# Designing an antibody Fv against the LexA repressor

Target, the LexA repressor from Eubacteriales: MKKALTRKQEESYQCILRYTNEHGYPPTIREFGKLIGVKSTSSAFSRIKQLELNGYIRRIPASPRAIEIL

Starting Fv, numbered sequentially along each chain: VH: QVQLVQSGAEVKKPGESVKVSCKASGYTFTSYNIHWVRQAPGQGLEWMGWIDPSDGFIQYNEKFKGRVTITADKSTSTAYMELSSLRSEDTAVYYCARGKAVAAYWGQGTTVTVSS VL: DIQMTQSPSSLSASVGDRVTITCKASQNIHKFLAWYQQKPGKAPKLLISSASKLQSGVPSRFSGSGSGTDFTLTISSLQPEDFATYFCQQGIGYTRTFGQGTKVEIK

Predicted starting complex, target first:
Amino acid sequence: MKKALTRKQEESYQCILRYTNEHGYPPTIREFGKLIGVKSTSSAFSRIKQLELNGYIRRIPASPRAIEIL
Amino acid sequence: QVQLVQSGAEVKKPGESVKVSCKASGYTFTSYNIHWVRQAPGQGLEWMGWIDPSDGFIQYNEKFKGRVTITADKSTSTAYMELSSLRSEDTAVYYCARGKAVAAYWGQGTTVTVSS
Amino acid sequence: DIQMTQSPSSLSASVGDRVTITCKASQNIHKFLAWYQQKPGKAPKLLISSASKLQSGVPSRFSGSGSGTDFTLTISSLQPEDFATYFCQQGIGYTRTFGQGTKVEIK
Repeated sequence: MKKALTRKQEESYQCILRYTNEHGYPPTIREFGKLIGVKSTSSAFSRIKQLELNGYIRRIPASPRAIEIL
Repeated sequence: QVQLVQSGAEVKKPGESVKVSCKASGYTFTSYNIHWVRQAPGQGLEWMGWIDPSDGFIQYNEKFKGRVTITADKSTSTAYMELSSLRSEDTAVYYCARGKAVAAYWGQGTTVTVSS
Repeated sequence: DIQMTQSPSSLSASVGDRVTITCKASQNIHKFLAWYQQKPGKAPKLLISSASKLQSGVPSRFSGSGSGTDFTLTISSLQPEDFATYFCQQGIGYTRTFGQGTKVEIK
């Protein structure tokens, strides 16, 4: 069930898509944080969690490559 | 000029293993992934897995559950695919290919025949 | 896993015909779709990446379109060298899945 994203969430999701297109697989959470310009991993994780709750990604627990695009 | 040169044809018996090599040249080996794709006679393409030589990250097709091992040797710019516990349905042409999201450069293919 | 279904499995066409091949993904793959051409005894050749991006050296008679789950490959005017098998492939995440292939034969 996909819910509408805020503008910031949409921009974050598009960063994941662009990274995946260029690199051939999704970014790590740390790489994602750099892409969206946040200073802490906790901020990056919070944004990833919102994308997951809204149905746009799935997180893979205990994996360095933790993002699966839905 | 990008080239992927694979090892020669193999004839194997059921239960044996095969290891196919793929020597890359003409680019920075660690800048791209190496994919392995096979094709049984008269059949379509089947993706087996890939490796990122820069950090050794590997992804396998679940179908091959523990039978396939993909490795890379940065010092020789060579990738390897080993398939164990061979069966007759593993008879195929095995390709390596360079790419990330897509594979633009392919090896010439290695025929592996598994017969009892 | 993501399933890729091509239609048709085979088709017969004449030189000069417009040919359309479709590919359907079992889930949203956005534009992470490639098209390959394969002739007997040869490795596949990449034609199109990102659903619509024509690869260097590929004739402009080839074009791709679509996003999400439904994709098409179009050959605007079929040439003798285009008789081959065509495969779509998804590349959205960590795995890759090919469609079963579409054989384009001379009528």

The site joined a target helix bearing Tyr13, Leu17, Thr20, Asn21 and His23 to a loop spanning Gly24 to Pro26, and to residues in and near the C-terminal strand, including Ile60, Arg65, Ile67 and Ile69. All structures and binding effects below were model predictions, and experiments might show otherwise.

## CDR-L3 and the target's loop and strand

The first trial changed light-chain glycine 93 to alanine and tyrosine 94 to threonine, and the variant scored below the starting design. Light-chain Gly93 had only grazed the target, whereas Tyr94 had rested against target Tyr25, Pro26, Ile60, Arg65 and Ile67 and hydrogen-bonded to the Ile67 backbone. The variant could not be placed reliably. Threonine was probably too short to span that surface, though the edits were not separated.

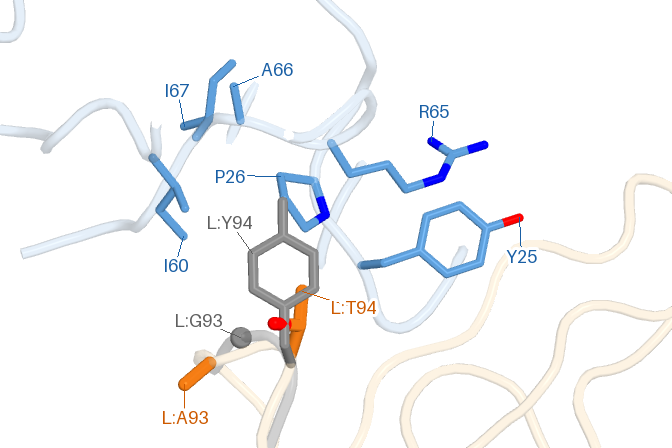
Light-chain tyrosine 94 to threonine and glycine 93 to alanine near target Tyr25, Pro26 and Ile67, with old side chains gray, new ones orange and target residues blue. Throughout, dashed lines are the polar contacts of just the one model drawn; a bond that most other predictions lack is treated as absent in the text.

With heavy-chain phenylalanine 57 to isoleucine and light-chain glycine 93 to asparagine, the modelled interaction got stronger, and this became the working design. Light-chain Asn93 lay against target Glu68 and Ile69 and hydrogen-bonded to the Ile69 backbone, a natural role for a small polar residue beside a strand. Heavy-chain position 57 traded target Arg65 for Pro64. Light-chain Tyr94 added a bond to the target's Arg65 backbone, while light-chain His30 stopped packing against target Tyr13. The new strand contacts plausibly helped, but neither edit was tested alone.

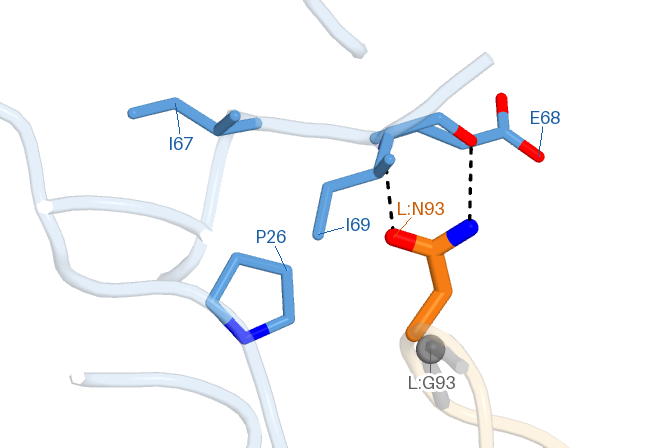
Light-chain glycine 93 to asparagine, beside target Pro26, Ile67, Glu68 and Ile69.

Changing light-chain asparagine 93 to serine and tyrosine 94 to methionine gave a design expected to be a weaker binder. Serine made no lasting contact. Methionine still reached target Tyr25, Pro26 and Arg65, but not Ile60 or Ile67. Both positions lost their hydrogen bonds to the target backbone, which likely outweighed a contact gained between light-chain Phe32 and target Leu17.

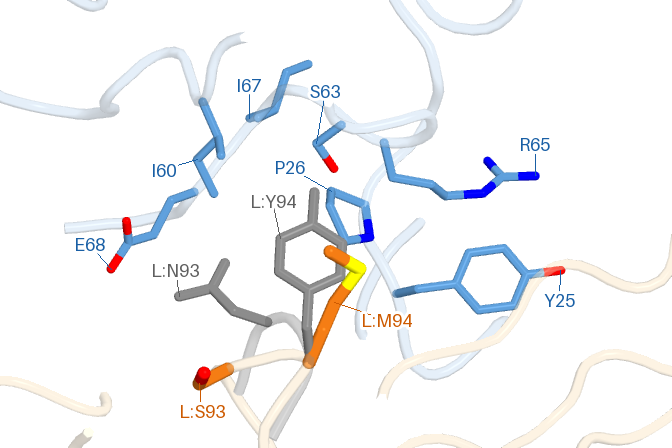
Light-chain tyrosine 94 to methionine and asparagine 93 to serine, with target Tyr25, Pro26, Arg65 and Ile67.

Light-chain arginine 96 to valine, tried alone, scored far below the working design. The arginine had hydrogen-bonded to the backbone of target Gly24, and without it no dependable binding geometry emerged. Valine is short and has no side-chain donor, so the result suggested that this long polar reach helped anchor the target loop.

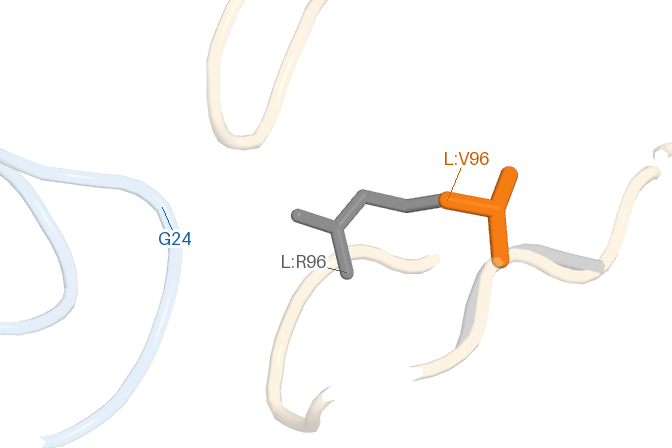
Light-chain arginine 96 to valine near target Gly24, with the variant laid onto the earlier design's pose.

The next edit, light-chain threonine 95 to arginine, made the modelled interaction much stronger and was carried forward. Neither residue touched the target consistently. Nearby, light-chain Asn93 gained contact with target Pro26, and light-chain Tyr94 gave up its bond to the target's Arg65 backbone. These small changes did not explain so large a gain, although an indirect effect on the shape of CDR-L3 was possible.

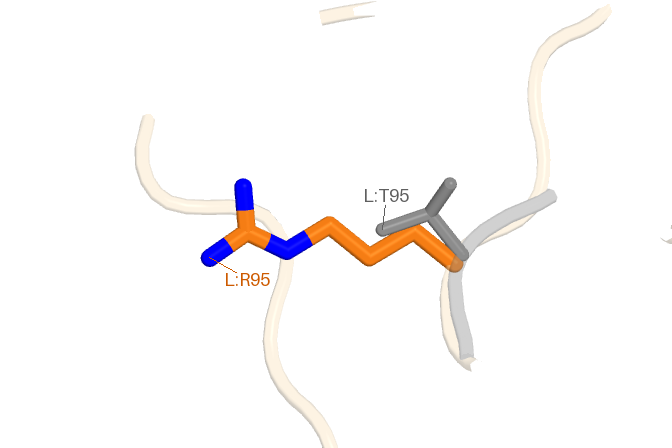
Light-chain threonine 95 to arginine, with no target residue close enough to be drawn.

## CDR-L1 and its neighbours at the interface

When light-chain phenylalanine 32 to methionine was paired with tyrosine 94 to isoleucine, the variant was expected to be a far weaker binder. Methionine kept the contacts with target Thr20 and Asn21 and added Leu17, but isoleucine retained only target Tyr25. The binder shifted: heavy-chain Trp50 and Asp52 both let go of target Tyr25, and heavy-chain Lys100 lost a bond to the target's Glu22 backbone. Removing the broad tyrosine ring may have unsettled both chains, though methionine could have contributed.

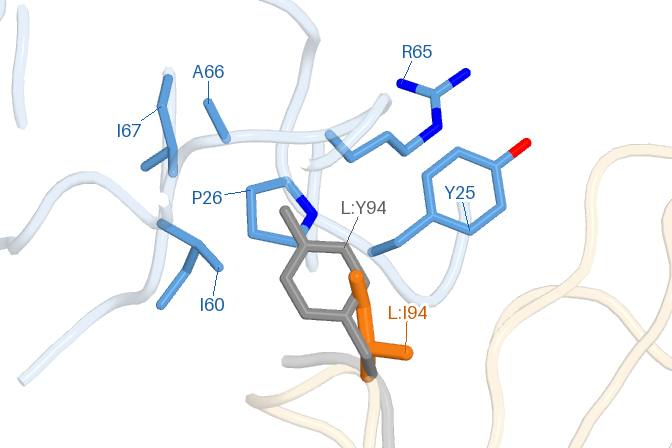
Light-chain tyrosine 94 to isoleucine, among target Tyr25, Pro26, Ile60, Arg65 and Ile67.

Heavy-chain isoleucine 57 to tyrosine, together with light-chain histidine 30 to phenylalanine, scored far below the working design. Heavy-chain Ile57 had merely brushed target Arg65, while light-chain His30 had leaned on target Ile69 and hydrogen-bonded to the Leu70 backbone. The variant's position on the target was uncertain. Phenylalanine lacks histidine's hydrogen-bonding nitrogens, which offered one explanation, unproven in a paired trial.

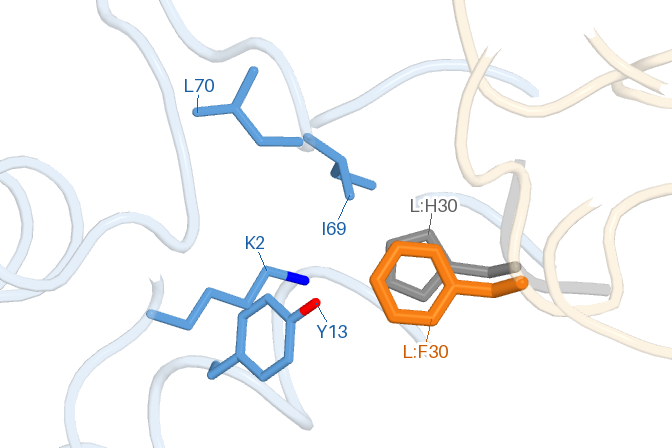
Light-chain histidine 30 to phenylalanine near target Tyr13, Ile69 and Leu70, overlaid on the earlier design's pose.

The modelled interaction also got much weaker with light-chain histidine 30 to isoleucine and arginine 96 to valine. Neither new side chain could supply the former bonds to the backbone of target Leu70 and Gly24, and no trustworthy complex was predicted. Because the valine edit had been very costly alone, this trial said little about position 30.

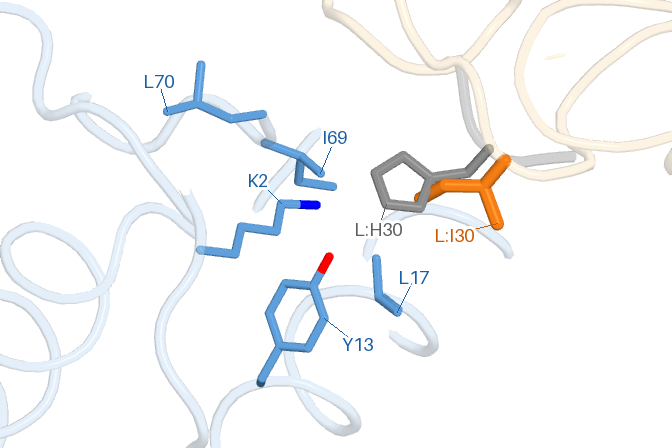
Light-chain histidine 30 to isoleucine near target Tyr13, Leu17, Ile69 and Leu70, overlaid on the earlier design's pose.

## The light chain at the target's C-terminus

Light-chain asparagine 28 to tyrosine and asparagine 93 to glutamine produced a variant expected to bind far more weakly. Light-chain Asn28 had sat at the fringe, near target Lys2 and Leu70, whereas Asn93 had fitted against target Pro26, Glu68 and Ile69. The prediction settled on no clear arrangement. Glutamine's extra carbon may have misplaced the amide, or the bulky tyrosine may have crowded the edge.

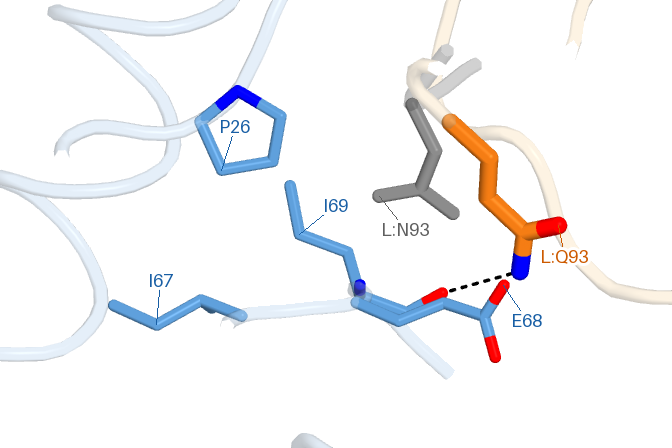
Light-chain asparagine 93 to glutamine, beside target Pro26, Ile67, Glu68 and Ile69.

On its own, light-chain asparagine 93 to aspartate scored far below the working design, again without a reliable placement. Aspartate has nearly the same shape as asparagine, but exchanges a hydrogen-bond donor for a negative charge. Repulsion from target Glu68, or loss of the bond to the Ile69 backbone, could have accounted for the drop. Matching size was evidently not enough.

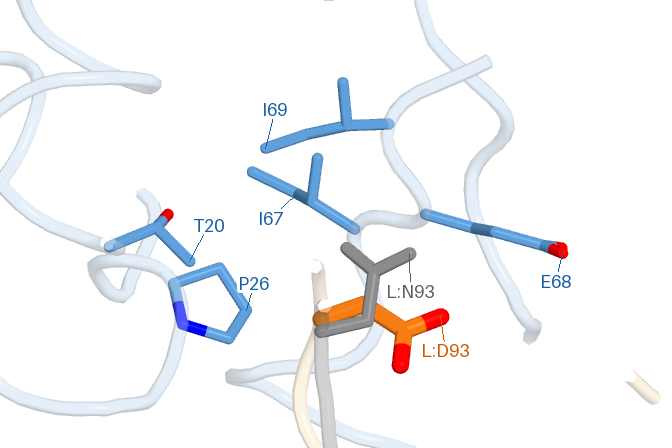
Light-chain asparagine 93 to aspartate, with target Thr20, Pro26, Glu68 and Ile69.

## The heavy-chain loops

Heavy-chain aspartate 52 to asparagine, combined with isoleucine 57 to phenylalanine, was expected to give a stronger binder and became the working design. Asparagine kept the hydrogen bond to target Tyr25 while removing a charge. The restored phenylalanine pressed against target Tyr25 and Arg65, both good partners for a flat ring, where isoleucine had hardly reached. Heavy-chain Lys100 lost its bond to the target's Glu22 backbone. Either edit, or both, could have supplied the gain.

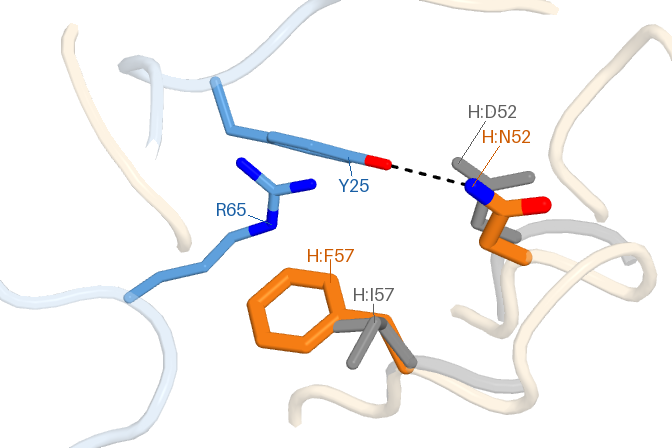
Heavy-chain isoleucine 57 to phenylalanine and aspartate 52 to asparagine, beside target Tyr25 and Arg65.

Heavy-chain valine 102 to threonine left the modelled interaction about the same and was not kept. Neither of these similarly shaped residues held a contact with the target, so the new hydroxyl apparently had nothing there to engage.

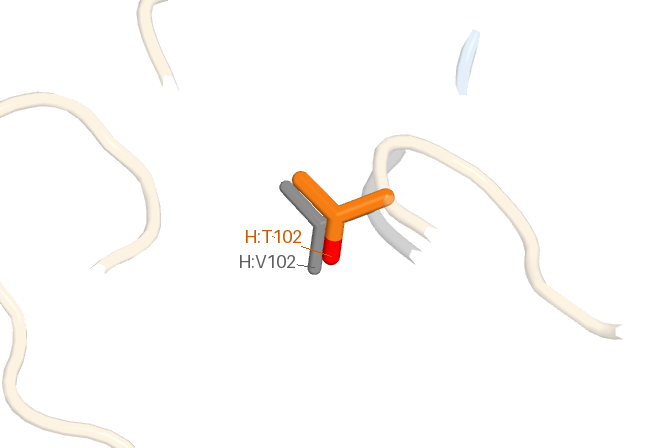
Heavy-chain valine 102 to threonine, with no target residue near enough to show.

Making heavy-chain alanine 101 to threonine alongside valine 102 to threonine also scored level with the working design, which stayed in place. Alanine had skimmed target Thr20, Asn21, His23 and Gly24; the larger threonine settled against Gly24, and position 102 stayed clear. Heavy-chain Lys100 regained its bond to the target's Glu22 backbone and light-chain His30 met target Tyr13, but heavy-chain Phe57 left target Tyr25. These changes may have cancelled.

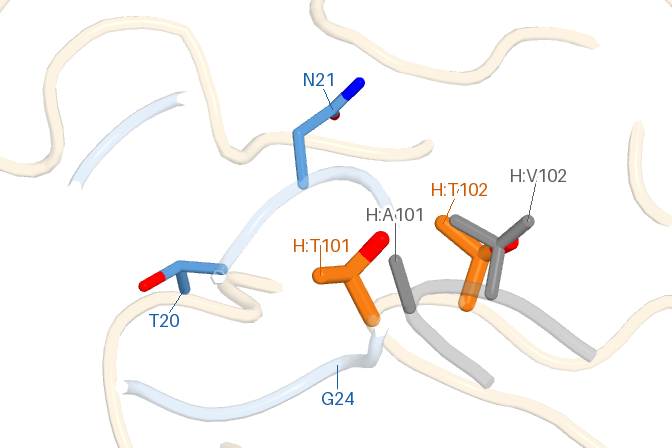
Heavy-chain alanine 101 to threonine and valine 102 to threonine, with target Thr20, Asn21 and Gly24.

## Both chains around target Tyr25, Arg65 and Asn21

With heavy-chain phenylalanine 57 to leucine and light-chain serine 50 to asparagine, predicted binding was essentially unchanged, and neither edit was retained. Leucine still covered target Tyr25 and Arg65, and asparagine took over serine's hydrogen bond to target Asn21. An aromatic ring therefore seemed dispensable at heavy-chain position 57.

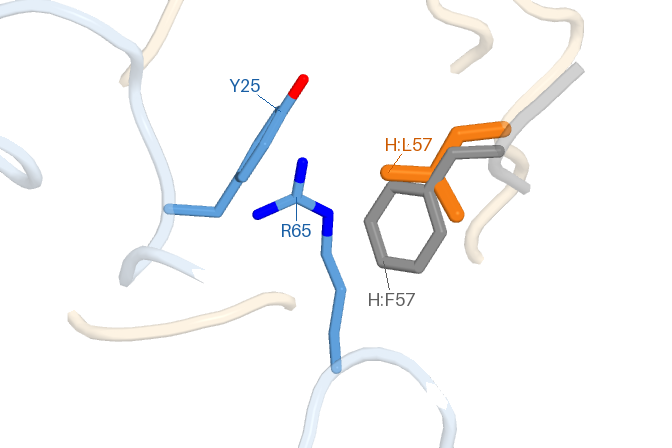
Heavy-chain phenylalanine 57 to leucine, beside target Tyr25 and Arg65.

The modelled interaction got much weaker with heavy-chain phenylalanine 57 to glutamine and light-chain tyrosine 94 to glutamine. Both glutamines touched and hydrogen-bonded to target Arg65, the light-chain one through the target's backbone. Both lost target Tyr25, however, and position 94 also abandoned Pro26, Ile60 and Ile67. New polar bonds apparently could not replace broad nonpolar packing.

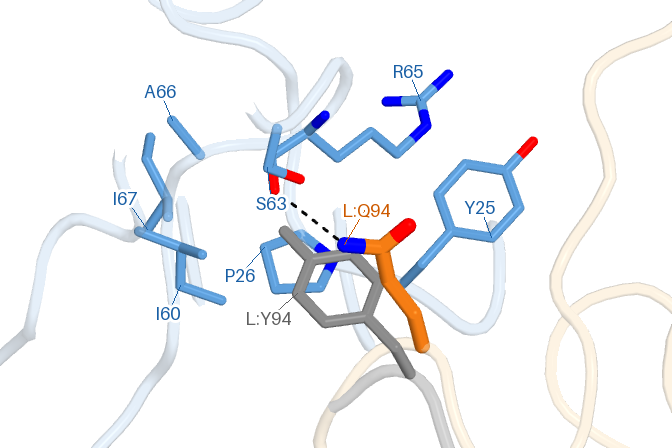
Light-chain tyrosine 94 to glutamine, among target Tyr25, Pro26, Ile60, Arg65 and Ile67.

Light-chain tyrosine 94 to isoleucine, now by itself, scored below the working design. Isoleucine only grazed target Tyr25, Pro26 and Arg65, and the bond to the Ile67 backbone disappeared. Heavy-chain Phe57 also slid from target Tyr25 to Pro64. This isolated edit suggested that hydrophobicity alone was insufficient, and that tyrosine's reach and hydrogen bonding mattered.

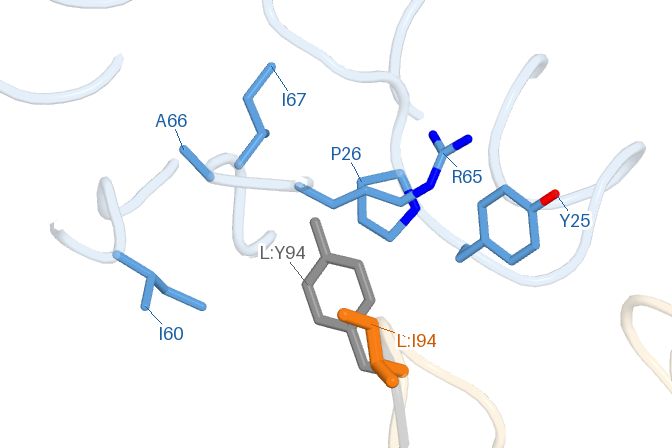
Light-chain tyrosine 94 to isoleucine, with target Tyr25, Pro26, Ile60, Arg65 and Ile67.

Heavy-chain phenylalanine 57 to tyrosine with alanine 101 to threonine was expected to bind about as well as the working design and was not adopted. Tyrosine preserved the packing on target Tyr25 and Arg65. Threonine hydrogen-bonded to the backbone of target Thr20 and Asn21, yet brought no evident net gain. Tyrosine's acceptance here cast more suspicion on the light-chain His30 edit it had accompanied earlier, although the background had since changed.

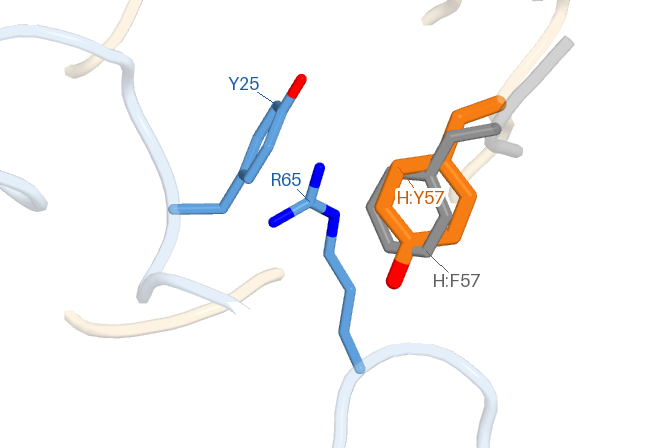
Heavy-chain phenylalanine 57 to tyrosine, beside target Tyr25 and Arg65.

## The whole interface

The best design overall carried heavy-chain aspartate 52 to asparagine, light-chain glycine 93 to asparagine and light-chain threonine 95 to arginine. It scored far above the start, with a confidently predicted interface.

Final sequence: VH: QVQLVQSGAEVKKPGESVKVSCKASGYTFTSYNIHWVRQAPGQGLEWMGWINPSDGFIQYNEKFKGRVTITADKSTSTAYMELSSLRSEDTAVYYCARGKAVAAYWGQGTTVTVSS VL: DIQMTQSPSSLSASVGDRVTITCKASQNIHKFLAWYQQKPGKAPKLLISSASKLQSGVPSRFSGSGSGTDFTLTISSLQPEDFATYFCQQGINYRRTFGQGTKVEIK

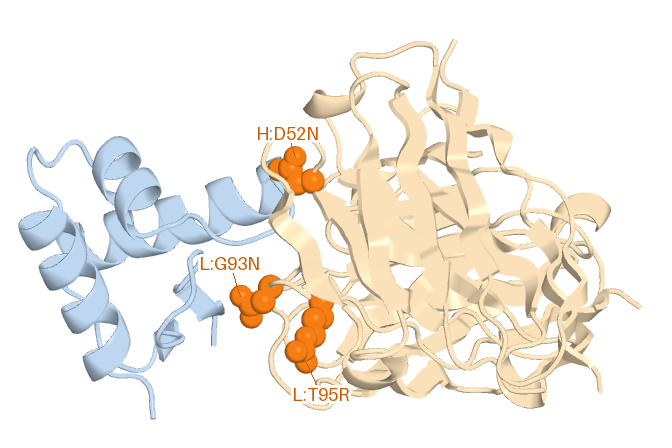
The final complex, with the target pale blue, the binder pale orange and side chains that differ from the start as orange spheres.

Against this target, the predictions favored a CDR-L3 that combined broad packing with hydrogen bonds to the target backbone. Light-chain position 94 called for tyrosine, spanning target Tyr25, Pro26, Ile60, Arg65 and Ile67. Light-chain position 93 did best with asparagine's short, neutral amide beside target Glu68 and Ile69. Light-chain Arg96 supplied a long donor to target Gly24, and light-chain Arg95 helped without steady contact.

Around this core, the favored design held target Tyr25 with heavy-chain Trp50, Asn52 and a large hydrophobic or aromatic residue at 57. Light-chain Phe32 covered the target helix and light-chain His30 bonded to target Tyr13 and Leu70, though neither was edited alone. Heavy-chain positions 101 and 102 and light-chain position 50 tolerated modest changes.

The predictions argued against nonaromatic replacements for light-chain Tyr94, a negative charge at light-chain 93, a short nonpolar residue at light-chain 96 and, more tentatively, the loss of hydrogen bonding at light-chain 30.